Side-chain changes in an antibody Fv designed against a tetratricopeptide repeat protein

The target was a tetratricopeptide repeat-containing protein from Archangiaceae, or possibly one domain of it: MRGRQRRTLDDLLREADLRENDGIFLRATALWKWALWLEPKRTELHERLASTYERMDLRIEAREHLRKAASHYTILGDVDRLVRTMERLQVLSPGK

The starting binder was an antibody Fv: VH: QVQLKQSDAELVKPGASVKISCKASGYDIARQNIHWVKQKPEQGLDWIGYIIAVLDMIKYNEKFKDKVTLTADKSSSTASMHLNSLTSEDSAVYFCKRTEPYGDYWGQGTTLTVSS VL: DILMTQSHKFMSTSVGDRVSITCKASQDVSDYVAWYQQKPGRSPKVLIYSASNRATGVPDRFTGSGSGTDFTLTISNVQSEDLTDYFCQQNYTGKLTFGVGTKLELK

Backbone model:
């Protein structure tokens, strides 16, 4: 039986990387979300989630996380990351 | 090091238009999130809007959208705010500012006086 | 629009004291709040961003706290150069609104 565990952010990120590299995508997304719940300002984790959802062919979910990242980068004034994020959103957009 | 230098104080007549500029040194102005802010003497600060020129992203405070046009010019590394149909209510100090993750930078301010 | 309310326009203090300046948001803004210092005739200077993080070069005596709707700037060991204006700013949606400011004066 698993008791209550306190996990550091670093532990969650390390395990999430391992699960993603192993192709266990649902677990990787759960761990990325747990890390975001602990530190909501870690905007790069939205990008990691988007990449993982993209590998799962879940384009709606990927776009939603990229929109969250874009909103955060706009507020932060991180225009270089914002430009990259908007480019990724364009790639994931439905055909016009 | 990034610095924001604003154009000199302006004295203009009611009904005229004016352009207040903000020049960035050490960085491409088009790749910055440039905000504009109005401050009247002994009053609070009013946010006017922002521009991120490389993305053609411009957002205005609804209060100012018919008064103000924001632009940026890559070749001169200058962001500009155009104010039209000036009245005495437009007399204020106007600031440009940018935000970075670890702090922000403000221009020195440009005083606009609208007087008949 | 999100209103930022500073309840005290003026506060009196003495050099060496501890003073707390408060700011209330009209809705939950998480921790997207900054605190600024402004001296007469000067542009604002950021002291605190993200509610509690000191900006580069800001002395330890300035601390920020709060989340949601209630925010506090605390100045410990007040210095004479601290006797000036302070205001809060929210950036919850990228649209900025500012408190009207609190002027810190010598008692």
């Amino acid at each position: 039986m698993r008791g209550r565990q306190r996990r550091t952010l670093d532990d969650l990120l390390r395990e999430a990387d391992l699960r993603e590299n192993d192709g266990i995508f649902l677990r990787a997304t759960a761990l990325w979300k747990w890390a975001l719940w602990l530190e909501p300002k870690r905007t790069e984790l939205h990008e990691r989630l988007a990449s993982t959802y993209e590998r799962m062919d879940l384009r709606i979910e990927a776009r939603e996380h990229l929109r969250k990242a874009a909103s955060h980068y706009t507020i932060l004034g991180d225009v270089d990351r914002l430009v990259r994020t908007m480019e990724r959103l364009q790639v994931l957009s439905p055909g016009k | 090091q990034v610095q924001l230098k604003q154009s000199d104080a302006e004295l203009v007549k009611p009904g005229a238009s004016v352009k207040i500029s903000c020049k960035a040194s050490g960085y491409d102005i088009a790749r910055q999130n440039i905000h504009w802010v109005k401050q009247k003497p002994e009053q609070g600060l009013d946010w006017i809007g922002y521009i991120i020129a490389v993305l053609d992203m411009i957002k205005y405070n609804e209060k100012f959208k018919d008064k103000v046009t924001l632009t940026a010019d890559k070749s001169s590394s200058t962001a500009s705010m155009h104010l039209n149909s000036l009245t005495s209510e437009d007399s204020a100090v106007y600031f440009c500012k940018r935000t970075e993750p670890y702090g922000d930078y403000w221009g020195q301010g440009t005083t606009l006086t609208v007087s008949s | 629009d999100i209103l930022m309310t500073q309840s005290h326009k003026f506060m009196s203090t003495s050099v060496g004291d501890r003073v707390s300046i408060t700011c209330k948001a009209s809705q939950d803004v998480s921790d997207y709040v900054a605190w600024y210092q402004q001296k007469p005739g000067r542009s604002p200077k950021v002291l605190i961003y993200s509610a509690s993080n000191r900006a580069t070069g800001v002395p330890d005596r300035f601390t920020g706290s709060g989340s949601g709707t209630d925010f506090t700037l605390t100045i410990s060991n007040v210095q004479s150069e601290d006797l000036t204006d302070y205001f809060c700013q929210q950036n919850y949606t990228g649209k900025l609104t500012f408190g009207v400011g609190t002027k810190l004066e010598l008692k």

The site was a largely helical stretch from His72 to Met86, with a loop at Gly77 and Asp78, together with Lys41 on a separate loop. Target residues carry no prefix, while H: and L: mark the binder's heavy and light chains, each numbered sequentially. All structures and binding outcomes were predicted from modeled complexes rather than measured.

At the start, H:Leu55 lay against Leu82, Val83 and Met86, H:Ile52 against Val79, and H:Tyr50 against Thr74. H:Arg31 formed a salt bridge with Asp80, and H:Asn33 and L:Asn91 hydrogen-bonded to the backbones of Thr74 and Ile75, respectively. L:Asp31, L:Tyr32 and L:Ser50 gathered around Lys41. Each candidate was made from the running best and compared with it.

For H:Leu55 to Phe, in CDR-H2, predicted binding to the target was far lower. Leucine had rested on the hydrophobic patch of Leu82, Val83 and Met86, but with phenylalanine the binder could not be placed reliably. Both are nonpolar, so the larger, rigid ring probably fitted poorly against the helix.

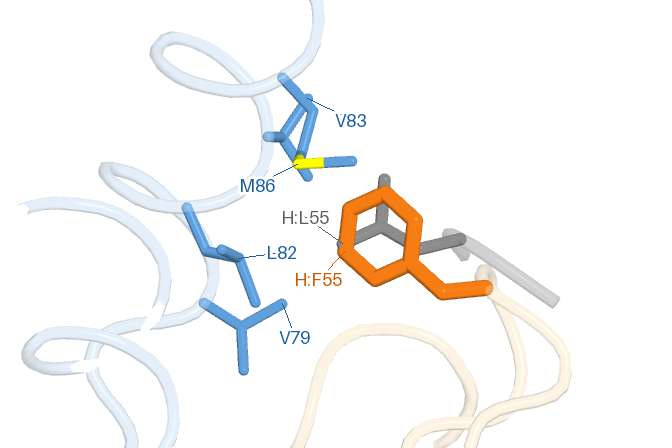
H:Leu55 to Phe, with the old side chain in gray, the new one in orange, and target residues Val79, Leu82, Val83 and Met86 in blue. Each close-up shows one of several predicted models, with close polar atoms joined by dashes; a bond that most other predictions lack is treated as absent in the text.

The L:Tyr32 to Gly form of the binder was predicted to grip the target about as tightly, and the change was not kept. This CDR-L1 ring had leaned on Lys41, whereas glycine made no lasting contact. L:Ser50 also lost its hydrogen bond to Lys41, and L:Asn91 its packing against Ile75. The contacts did not explain why these losses were tolerated.

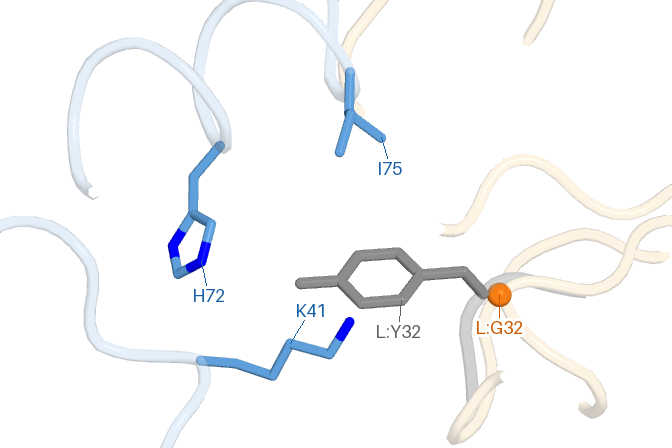
L:Tyr32 to Gly, with target residues Lys41, His72 and Ile75.

For the H:Thr99 to Gln variant, the modeled interface bound better, and this candidate became the running best. Threonine, in CDR-H3, had only grazed Ile75, Leu76 and Gly77, while glutamine settled against Gly77. Glycine leaves the main chain accessible, and the longer side chain probably reached it more easily.

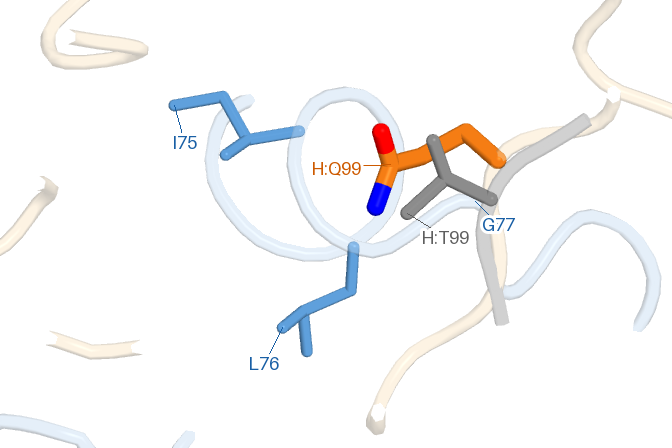
H:Thr99 to Gln, with target residues Ile75, Leu76 and Gly77.

The next candidate carried L:Ser30 to Asp, in CDR-L1. The predicted outcome was essentially unchanged affinity, so the running best stayed. Serine had made no consistent contact, and aspartate formed a salt bridge with Lys41. That lysine was already paired with L:Asp31, which may have limited the value of another negative charge.

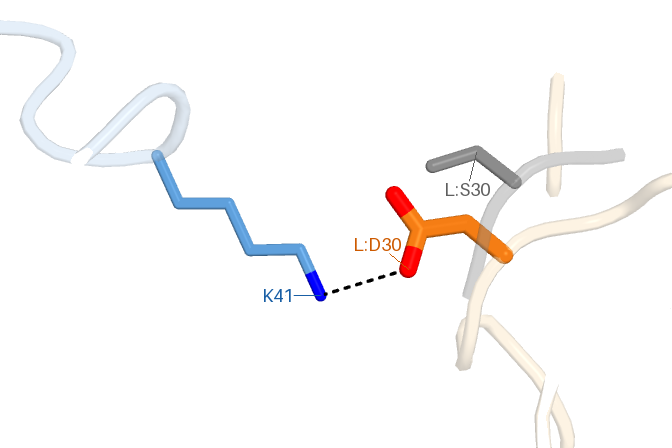
L:Ser30 to Asp, with target residue Lys41.

With H:Arg31 to Lys, in CDR-H1, the binder fell below the running best in predicted binding. The salt bridge with Asp80 disappeared, leaving lysine only brushing Val79. Positive charge alone seemed insufficient, perhaps because pairing with Asp80 needed arginine's reach and broad guanidinium group.

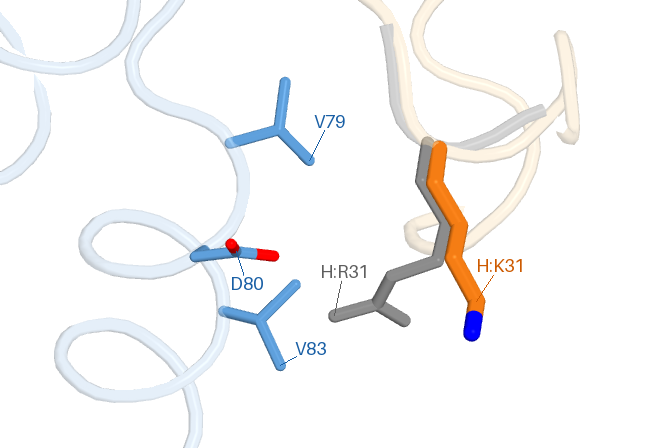
H:Arg31 to Lys, with target residues Val79, Asp80 and Val83.

For L:Gly94 to Arg, in CDR-L3, computed binding was lower. Glycine had hardly met Ile75, and arginine lay against Thr74. However, L:Tyr32 lost the hydrogen bond and packing that it made with His72 in the running best. The bulky newcomer may have gained its contact at the expense of a more useful fit nearby.

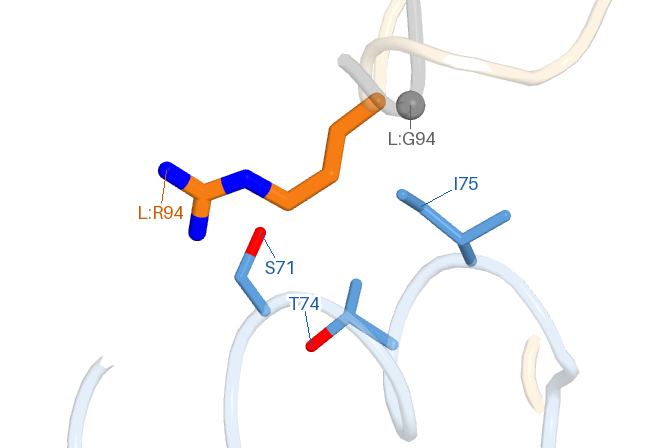
L:Gly94 to Arg, with target residues Ser71, Thr74 and Ile75.

The form combining H:Ile52 to Trp with L:Tyr32 to Leu was expected to grip far less tightly. Isoleucine, in CDR-H2, had covered Val79, and tyrosine had lain against Lys41, His72 and Ile75 while hydrogen-bonding to His72. No dependable complex emerged after the changes. Crowding by tryptophan and loss of the tyrosine's ring and hydroxyl were both plausible causes, but could not be separated.

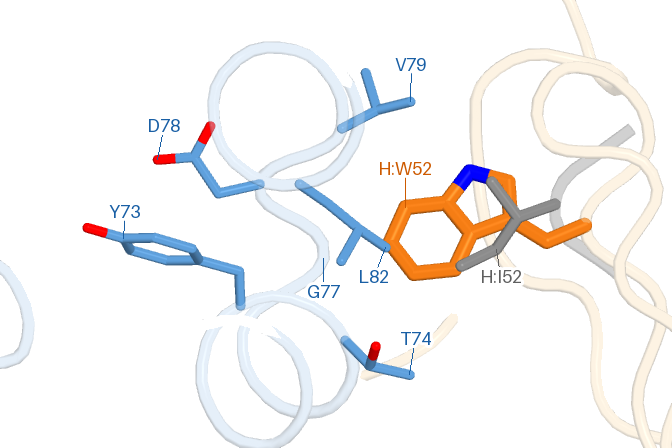
H:Ile52 to Trp, with target residues Tyr73, Thr74, Gly77, Asp78, Val79 and Leu82.

For the variant with H:Tyr50 to Leu and L:Asp31 to Leu, the interface was predicted to bind far worse. The CDR-H2 tyrosine had rested on Thr74, and the CDR-L1 aspartate had paired with Lys41. With leucines in their place, the binder's position became uncertain. Leucine offers neither an aromatic face nor a charge, and either loss could have mattered.

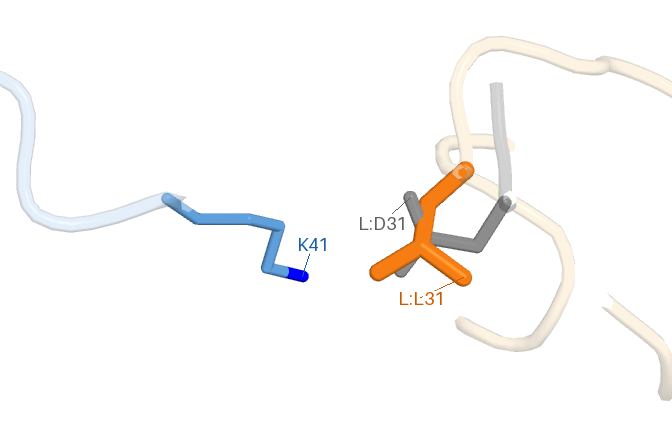
L:Asp31 to Leu, with target residue Lys41.

Another candidate carried H:Leu55 to Val. The predicted outcome was little change in affinity, and leucine was retained. Of Leu82, Val83 and Met86, the shorter valine reached only Val83, but H:Ile52 now met Leu82 and H:Val54 met Val83. Neighbors apparently could compensate for a smaller residue here, although the larger phenylalanine had not been accommodated.

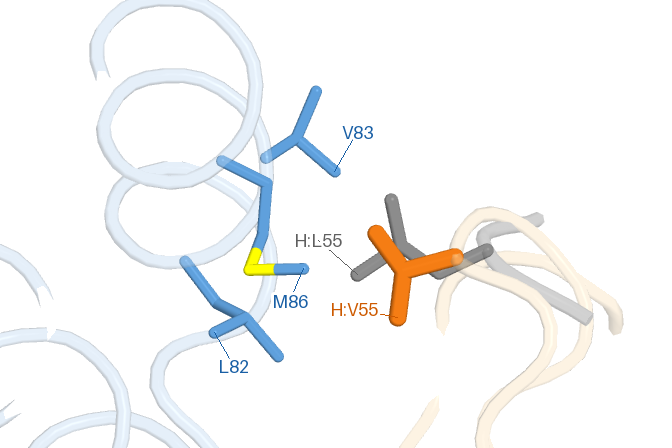
H:Leu55 to Val, with target residues Leu82, Val83 and Met86.

With H:Glu100 to Val, in CDR-H3, the binder rose above the running best in predicted binding and replaced it. Glutamate had skimmed Leu76, and valine touched Leu76 and Gly77 just as lightly, so contacts alone did not explain the gain. Removing a charge beside a nonpolar surface may have lowered the cost of shedding water.

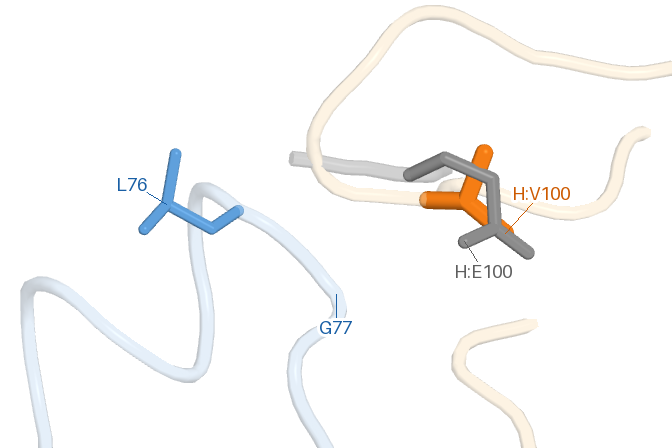
H:Glu100 to Val, with target residues Leu76 and Gly77.

For H:Gln99 to Asn together with L:Asp31 to Tyr, predicted binding was lower. Glutamine, by then only in light contact with Ile75, Leu76 and Gly77, gave way to an asparagine that hydrogen-bonded to the Ile75 backbone. Tyrosine replaced the Lys41 salt bridge with a hydrogen bond to the Pro40 backbone and lay against Pro40, Lys41 and His72. L:Ser50, L:Ser52 and L:Asn53 gained hydrogen bonds to Lys41, while packing was lost between H:Met57 and Leu82 and between L:Tyr32 and Lys41. The new bonds may not have repaid the lost charge pairing and packing, though neither change was tested alone.

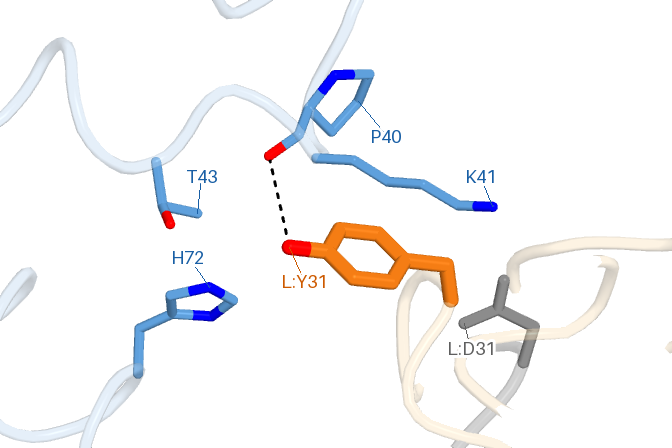
L:Asp31 to Tyr, with target residues Pro40, Lys41, Thr43 and His72.

The form combining H:Asn33 to Met with L:Ser30 to Asp was predicted to grip more tightly, and both changes were carried forward. In CDR-H1, methionine traded asparagine's hydrogen bond to the Thr74 backbone for packing against that residue, which H:Tyr50 relinquished. L:Asp30 again paired with Lys41, where serine had been idle. H:Gln99 gained hydrogen bonds to the backbones of Ile75 and Leu76, and H:Pro101 shifted from Leu76 to Gly77. The flexible methionine may have helped CDR-H3 settle, but it was never tested alone, and the aspartate's neutral result had come from an earlier design.

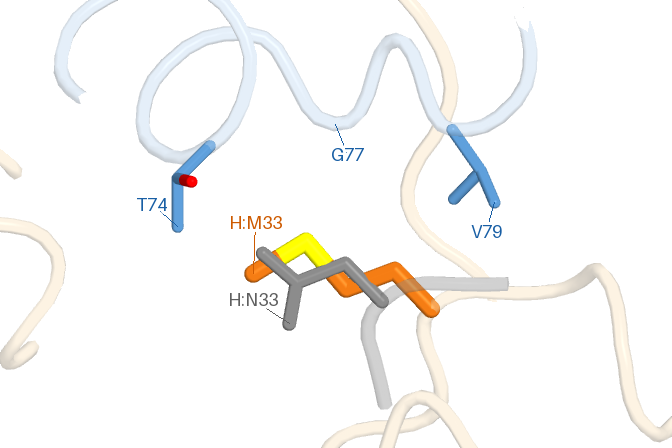
H:Asn33 to Met, with target residues Thr74, Gly77 and Val79.

For the H:Val100 to Ile variant, the modeled interface bound about equally well, and valine stayed. Both side chains only grazed Leu76 and Gly77. This fitted the idea that losing glutamate mattered more than the exact size of its nonpolar replacement.

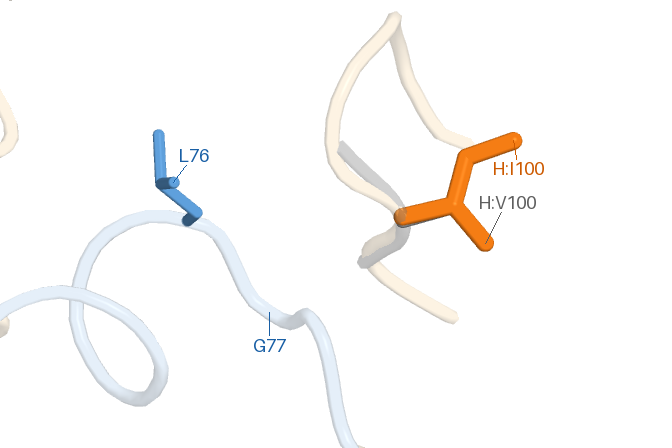
H:Val100 to Ile, with target residues Leu76 and Gly77.

A further candidate carried L:Tyr92 to Ser, in CDR-L3. The predicted outcome was similar affinity, and the change was not adopted. Either residue made only glancing contact with Ile75, suggesting that the ring contributed little to the interface.

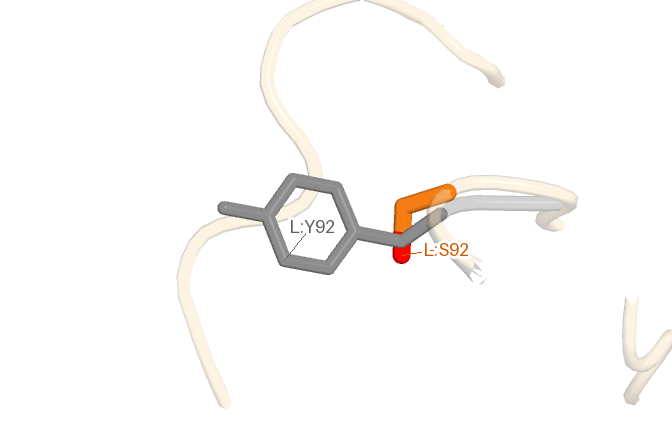
L:Tyr92 to Ser, with no target residue near enough to be drawn.

With H:Arg31 to Tyr, the binder stood far below the running best in predicted binding. The Asp80 salt bridge was lost, and the binder sat differently on the target, with tyrosine against Leu89 and Gln90. Together with the lysine result, this suggested that arginine helped fix the binder's orientation.

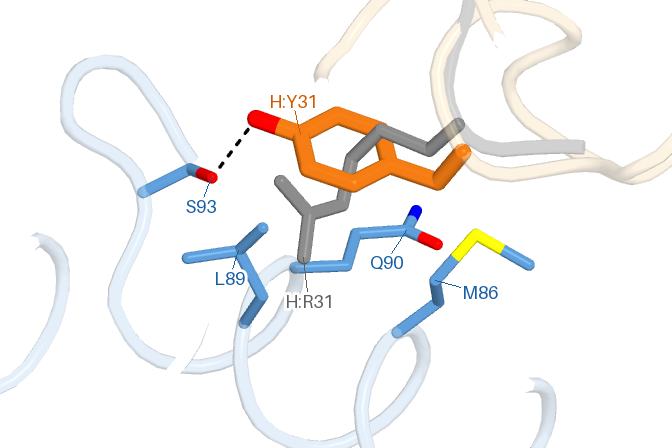
H:Arg31 to Tyr, with the old binder laid onto the new pose beside target residues Met86, Leu89, Gln90 and Ser93.

The best design overall carried H:Asn33 to Met, H:Thr99 to Gln, H:Glu100 to Val and L:Ser30 to Asp. It was predicted to bind far better than the starting Fv, and its interface was modeled with confidence.

Its sequence was: VH: QVQLKQSDAELVKPGASVKISCKASGYDIARQMIHWVKQKPEQGLDWIGYIIAVLDMIKYNEKFKDKVTLTADKSSSTASMHLNSLTSEDSAVYFCKRQVPYGDYWGQGTTLTVSS VL: DILMTQSHKFMSTSVGDRVSITCKASQDVDDYVAWYQQKPGRSPKVLIYSASNRATGVPDRFTGSGSGTDFTLTISNVQSEDLTDYFCQQNYTGKLTFGVGTKLELK

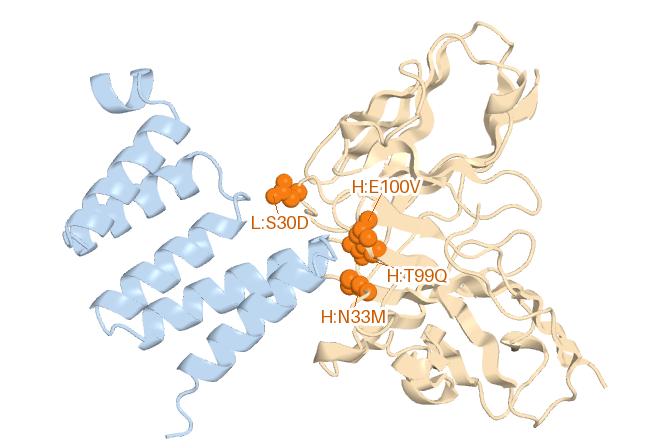
The whole final complex, with the target in pale blue, the binder in pale orange, and side chains that differ from the start as orange spheres.

Taken together, the predictions favored a binder that matched the target's charges and fitted its nonpolar surface without crowding it. Asp80 was best served by H:Arg31, and Lys41 was met by acidic L:Asp30 and L:Asp31, although adding L:Asp30 alone brought no gain. The patch of Val79, Leu82, Val83 and Met86 suited moderately sized hydrophobic residues, namely H:Ile52, H:Leu55 (or valine) and H:Met57. Around Thr74 and the adjoining loop, the favored combination was nonpolar H:Met33, a long polar H:Gln99 able to reach the backbone, and valine or isoleucine in place of H:Glu100. H:Pro101, L:Asn91 and L:Tyr32 completed the interface, though the tyrosine had been dispensable in the starting design.

The predictions disfavored lysine or tyrosine in place of H:Arg31, phenylalanine in place of H:Leu55, and arginine in place of L:Gly94. Less certainly, because the changes came in pairs, they also argued against enlarging H:Ile52 or removing the charge of L:Asp31. Added contacts did not reliably improve predicted binding, so each needed weighing against what it displaced.